Designing a minibinder for a DUF433 domain-containing protein

Our starting design is a three-helix minibinder of 77 residues, lying mainly along the helices near the C-terminus of its target, a DUF433 domain-containing protein from Acidobacteriota.

Target sequence: MVELSLTQTTPLVQEADGTVRIPGSRVTLDTLVGAFQKGATAEQIQDSFPSISLRQIYGAIAYYLEHEAEVEAYLKMRRAEAETIRHEIESQQDTSGFKARIRARRAKLIRSP

Starting design: SKAQKFKNKVFKKIKILFKVLYKILDEVSEEVSIEELVELLKEEIDKVVEFIEEATKKSKSSKVADTSIEYLRGLVQ

Predicted structure:
Amino acid sequence: MVELSLTQTTPLVQEADGTVRIPGSRVTLDTLVGAFQKGATAEQIQDSFPSISLRQIYGAIAYYLEHEAEVEAYLKMRRAEAETIRHEIESQQDTSGFKARIRARRAKLIRSP
Amino acid sequence: SKAQKFKNKVFKKIKILFKVLYKILDEVSEEVSIEELVELLKEEIDKVVEFIEEATKKSKSSKVADTSIEYLRGLVQ
């Protein structure tokens, strides 16, 4: 008779700043869930992030599916925190003025051949 | 804290970068194509992106790093 181990460690770690990611990589739970929600297969995700394994991808997706409400709350908080940081960055220099000058340059219909 | 020090260093690099970017915008002729202008700007932006990526190889403050890189890459979109 073959005995199977039925317990596995979820392939996720949480950093001191609260970020959840794949151990040994910079790939976040945010990235994996986002790709999964857009219909990407685990194999397609691995093509984009060849340093992580299919086991890690499937394990992270399985965690999300088991804990959908908690992960969605985590992602919502993460987006809000990122927005706060982005506003801080944008306020340190004239971001809108810079982008406006680029838009003005792009709006001219004459482009060099 | 180490996280706050990293954030301050990144923000300072971005401020210095903007001085360079505005100098390029002010000095480059309007006859230069938008494609050439964007390439010049991206060269400078990418130096700061590479600094942030190198500084966070050991999984330091990833929220500040990730947000900063997104911001930087969006400047010339």
């Amino acid at each position: 008779m073959v005995e199977l181990s039925l317990t596995q460690t979820t392939p996720l770690v949480q950093e001191a700043d609260g970020t959840v990611r794949i151990p040994g990589s910079r790939v976040t739970l945010d990235t994996l869930v986002g790709a999964f929600q857009k219909g990407a297969t685990a194999e397609q995700i691995q093509d984009s992030f060849p340093s992580i394994s299919l086991r890690q991808i499937y394990g992270a997706i399985a965690y999300y599916l088991e804990h959908e409400a908690e992960v969605e709350a985590y992602l919502k908080m993460r987006r809000a925190e990122a927005e706060t940081i982005r506003h801080e960055i944008e306020s340190q220099q004239d971001t809108s003025g810079f982008k406006a000058r680029i838009r003005a340059r792009r709006a001219k219909l004459i482009r060099s051949p | 804290s180490k996280a706050q020090k990293f954030k301050n260093k990144v923000f300072k690099k971005i401020k210095i970068l903007f001085k360079v970017l505005y100098k390029i915008l002010d000095e480059v002729s309007e006859e230069v194509s938008i494609e050439e202008l964007v390439e010049l700007l991206k060269e400078e932006i990418d130096k700061v992106v590479e600094f942030i990526e190198e500084a966070t190889k050991k999984s330091k403050s990833s929220k500040v790093a990730d947000t900063s890189i997104e911001y930087l890459r969006g400047l010339v979109q």

Every structure here is a prediction, and every binding outcome is inferred from those structures without any measurement.

The binder's F18, L21, Y22, L25 and L41 gather around target F98. Binder F11 and Y71 meet target I89, binder I34 and L37 lie against target R105, and the start of binder helix 3 reaches target D17 and R78. Each round makes one or more swaps in the parent, the best binder so far.

Is the variant with S to E at position 59 a weaker or stronger partner for the target? Neither, by prediction. This serine in helix 2 only grazes target E15 and R21, and glutamate finds no steady partner. Binder S61 gains contact with target T19, while binder D66 loses its salt bridge to target R26. The parent stays.

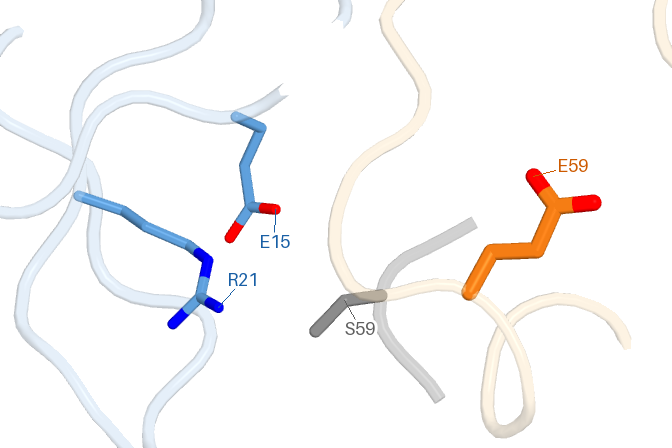
S to E at position 59, with the old side chain gray, the new one orange, and target E15 and R21 blue. Each close-up shows one of several predicted models, with close polar atoms joined by dashes; the text goes by what most predictions agree on, which may be fewer bonds.

After E to K at position 44, T to E at position 56 and K to F at position 63, how well does this binder bind? About as well as before, we predict. In helix 2, position 44 has no steady target contact, and position 56 trades a hydrogen bond to target R26 for a salt bridge. In helix 3, phenylalanine gives up lysine's bonds to target D17 and E81 but reaches target A82 and I85. Gains and losses may cancel, and we keep the parent.

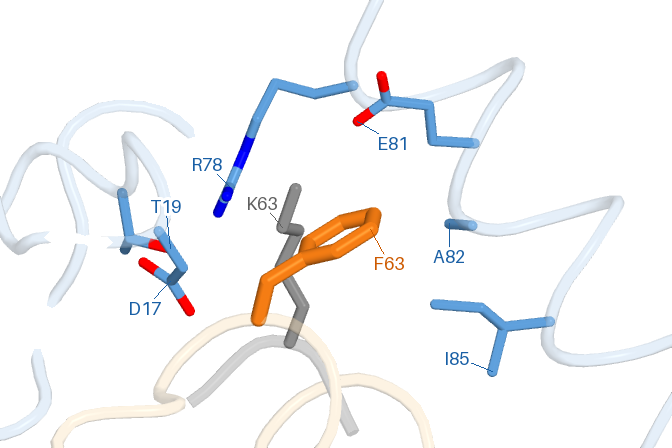
K to F at position 63, among target D17, R78, E81, A82 and I85.

Does S to W at position 68 hurt or help binding? It is predicted to hurt. This helix 3 serine skims target I89, and the much larger tryptophan still only brushes target I85 and I89. Nearby contacts rearrange, and binder Y71 loses its hydrogen bond to target Q93. Perhaps the ring disturbs its neighbors without finding a seat of its own. We drop it.

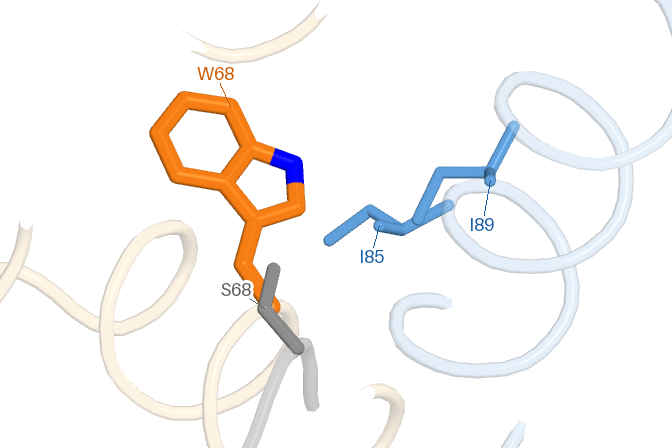
S to W at position 68, beside target I85 and I89.

Is the effect of E to P at position 35 on affinity enhancing, neutral or detrimental? Neutral, as computed. Neither residue holds on to the target, and proline is often tolerated this near the start of a helix, here helix 2. The parent stands.

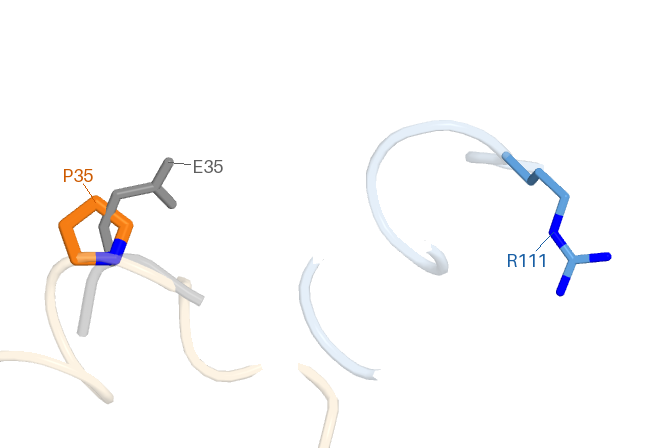
E to P at position 35, shown with target R111.

Would replacing the parent with the variant carrying V to T at position 38 improve our hit? No, the prediction is a lateral change. These similarly shaped side chains in helix 2 both just reach target R106, and the added hydroxyl finds no bond to the target. We leave it behind.

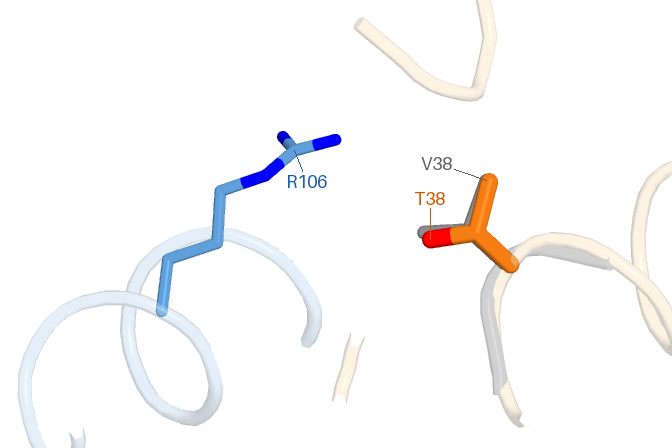
V to T at position 38, near target R106.

Do K to M at position 15, L to N at position 37 and Y to F at position 71 make a weaker or stronger partner? Far weaker, by prediction. In helix 1, methionine loses lysine's hydrogen bond to target Q92 and rests on target Q93. In helix 2, asparagine hydrogen-bonds to target R105 where leucine packs. In helix 3, phenylalanine still meets target I89 and T95 but, lacking the hydroxyl, loses the hydrogen bonds to target Q93 and T95. The binder shifts, and its backbone bonds from L25 to target R101 and from V32 to target R105 break. We cannot blame any single swap, and we keep none.

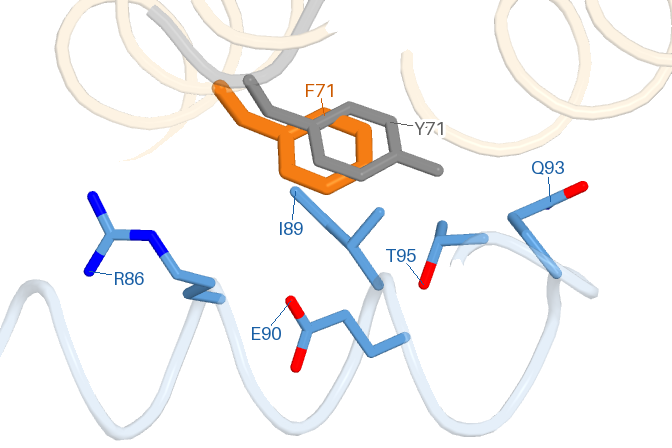
Y to F at position 71, among target I89, E90, Q93 and T95.

After F to Y at position 11, how well does the binder bind? It is expected to do about as well as before. Either ring in helix 1 lies against target E88, I89 and Q92. Tyrosine adds a hydrogen bond to that glutamate with no evident benefit, perhaps because water competes for it. We stay with phenylalanine.

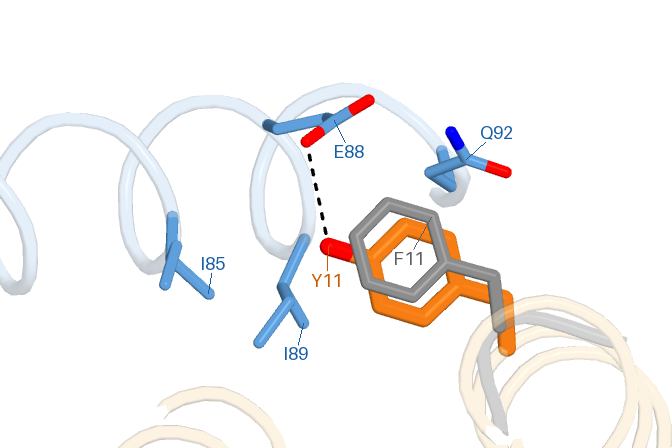
F to Y at position 11, beside target I85, E88, I89 and Q92.

Do L to F at position 21, L to D at position 25 and Y to E at position 71 hurt or help? They are predicted to hurt badly. The variant cannot be placed reliably on the target, so its contacts are unknown. In the parent, both helix 1 leucines press on target F98, and the tyrosine covers target I89, E90 and T95. Burying negative charges there is plausibly costly, though the larger ring at position 21 may contribute. The parent remains.

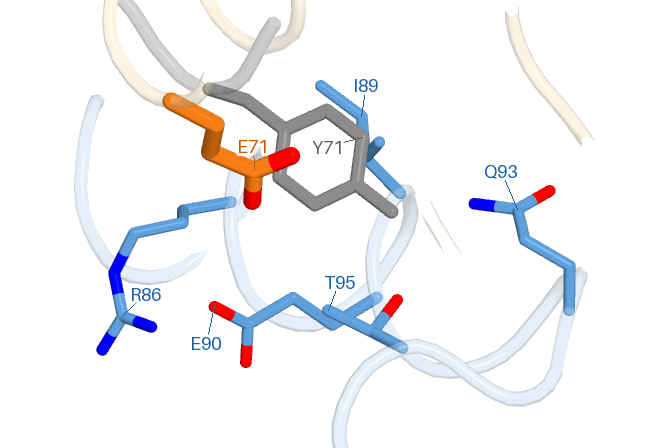
Y to E at position 71, laid onto the parent's pose, with target I89, E90, Q93 and T95.

How would you classify K to H at position 63: enhancing, neutral or detrimental? Enhancing, for predicted affinity. Histidine gives up lysine's salt bridge to target E81, but hydrogen-bonds to the backbone of target R78 and settles against target A82 and I85. Its own backbone bonds to target D17, and that of binder S59 to target R21. Phenylalanine reaches a similar patch with no net gain, albeit alongside other swaps, so a ring that also hydrogen-bonds may be what suits this site. This variant becomes the parent.

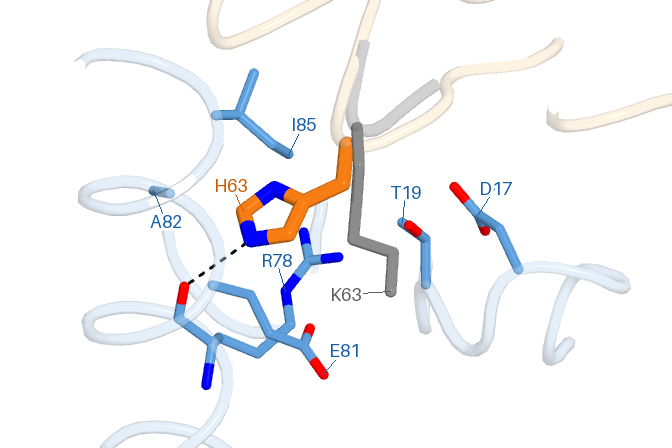
K to H at position 63, among target D17, R78, E81, A82 and I85.

Would E to T at position 30 improve our hit? No, it is modelled as a sideways step. This loop glutamate forms a salt bridge with target K108, whereas threonine hardly reaches target R105. Binder S62 gains hydrogen bonds to target E15 and D17 as binder S59 loses its bond to target R21. The salt bridge seems dispensable, but the parent is unchanged.

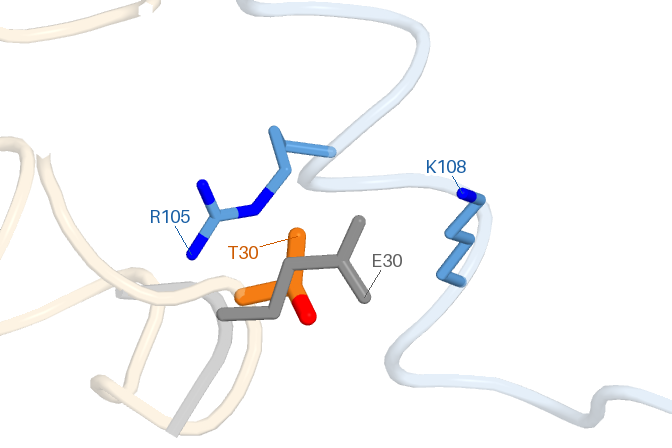
E to T at position 30, near target R105 and K108.

With F to N at position 18, I to T at position 34 and H to A at position 63, is the binder a weaker or stronger partner? Much weaker, as computed. In helix 1, asparagine loses phenylalanine's packing against target Q93, T95 and F98. In helix 2, threonine keeps target R106 but lets go of target R105 and L109. Alanine loses histidine's hydrogen bonds and meets only target E81. All three side chains shrink, so lost packing is a likely cause, though we cannot apportion it. We discard the set.

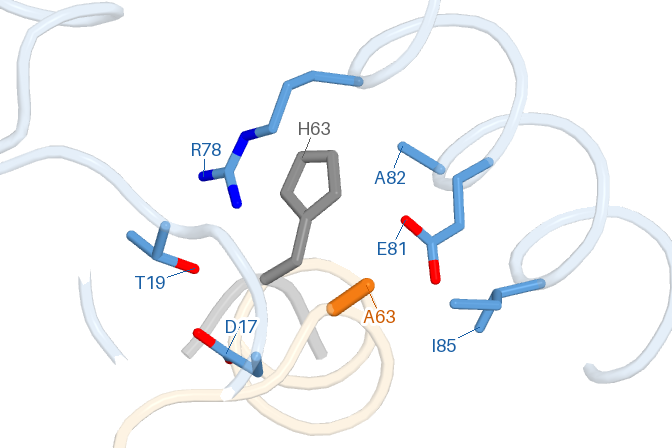
H to A at position 63, among target D17, R78, E81, A82 and I85.

After K to G at position 7, E to K at position 43 and T to I at position 67, how well does the binder bind? Better than before, we predict. Glycine removes a helix 1 salt bridge to target E88, and position 43 in helix 2 has no steady target contact either way. In helix 3, threonine touches target I85 and R86, while isoleucine sits on target A82 and I85. Binder F11 and V64 also close on target I85, and binder Y71 bonds to target E90, although binder F11 leaves target Q92 and binder H63 leaves target A82. A better nonpolar cluster is a reasonable guess, but no swap is tested alone. All three enter the new parent.

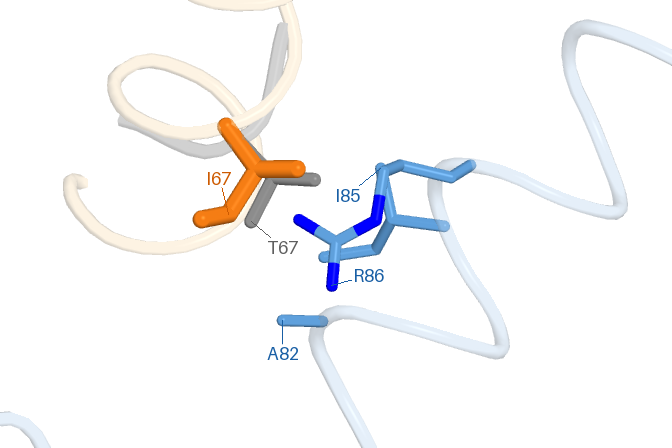
T to I at position 67, beside target A82, I85 and R86.

Does V to Y at position 64 hurt or help? It hurts predicted binding. Both residues in helix 3 contact target I85, but with tyrosine, binder F11 loses that same residue and binder Y71 loses its bond to target E90. Binder L75 does gain target F98. The ring may crowd the cluster, and we keep valine.

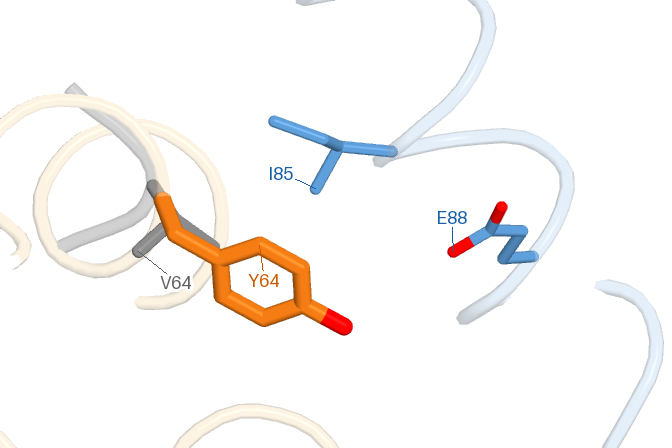
V to Y at position 64, beside target I85 and E88.

Is I to W at position 34 enhancing, neutral or detrimental? Neutral, for modelled affinity. Tryptophan keeps isoleucine's contacts with target R105, R106 and L109 and adds target I102, but binder V76 loses its backbone bond to target R106. These may offset each other, and isoleucine stays.

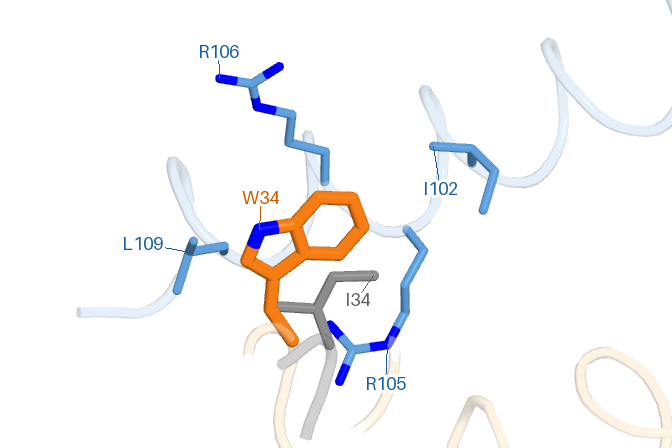
I to W at position 34, among target I102, R105, R106 and L109.

Would S to T at position 61, H to N at position 63 and S to V at position 68 improve our hit? No, the prediction is a large setback. Loop position 61 goes from grazing target D17 to resting on target R21, and position 68 remains marginal. Asparagine hydrogen-bonds to target D17, R78 and E81 but lacks histidine's packing against target R78, and binder F11 loses target I85. That fits a useful role for the ring at position 63 without proving it. We retain the parent.

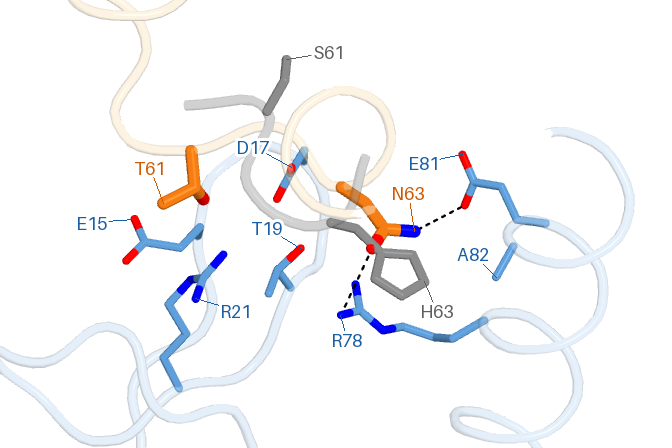
H to N at position 63 and S to T at position 61, with target D17, R21, R78 and E81.

Does Q to L at position 77 make a weaker or stronger partner? Apparently neither, by prediction. Polar or nonpolar, the residue ending the binder's chain only brushes target R106. The parent stays.

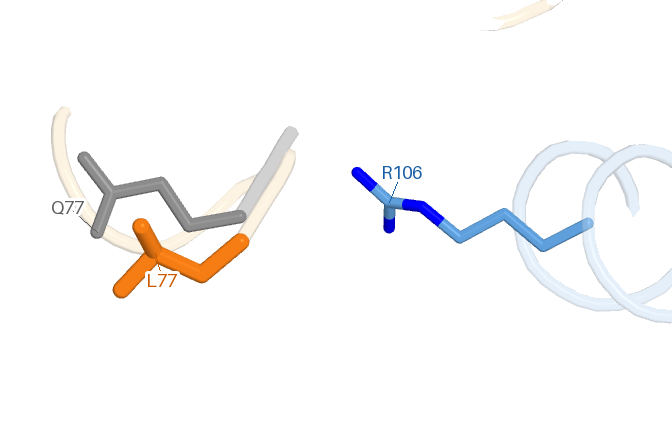
Q to L at position 77, near target R106.

The best design overall carries K to G at position 7, E to K at position 43, K to H at position 63 and T to I at position 67. It is predicted to bind far better than the start, and its interface is modelled with confidence.

Final design: SKAQKFGNKVFKKIKILFKVLYKILDEVSEEVSIEELVELLKKEIDKVVEFIEEATKKSKSSHVADISIEYLRGLVQ

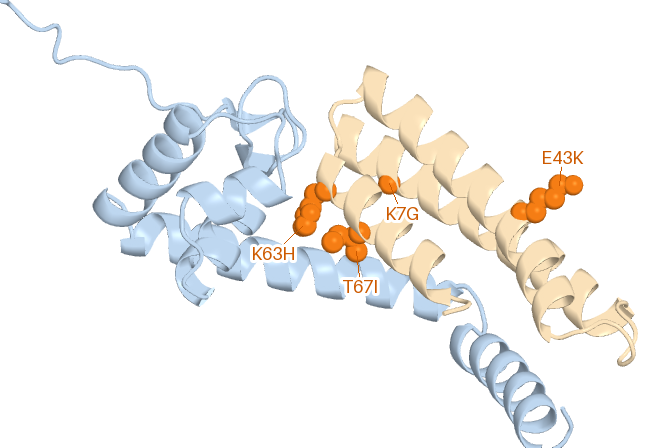
The whole final complex, with the target pale blue, the binder pale orange and the side chains that differ from the start as orange spheres.

So what does this target want? The predictions favor nonpolar and aromatic side chains at binder positions 18, 21, 22, 25 and 41 around target F98, with isoleucine or tryptophan at 34 and leucine at 37 along target R105. Around target I85 and I89, they favor an aromatic ring at binder position 11, compact nonpolar residues at 64 and 67, and a tyrosine at 71 that both packs and hydrogen-bonds. Histidine at binder position 63, against target R78, is the one gain traced to a single swap. Many of the other preferences rest on contacts or grouped swaps.

The predictions disfavor bulky rings at binder positions 64 and 68, and combinations that shrink the packing residues or make them polar or charged. They are largely indifferent to the swaps tried at fringe positions 30, 35, 38, 59 and 77, and an extra hydrogen bond or salt bridge is no guarantee of better computed binding.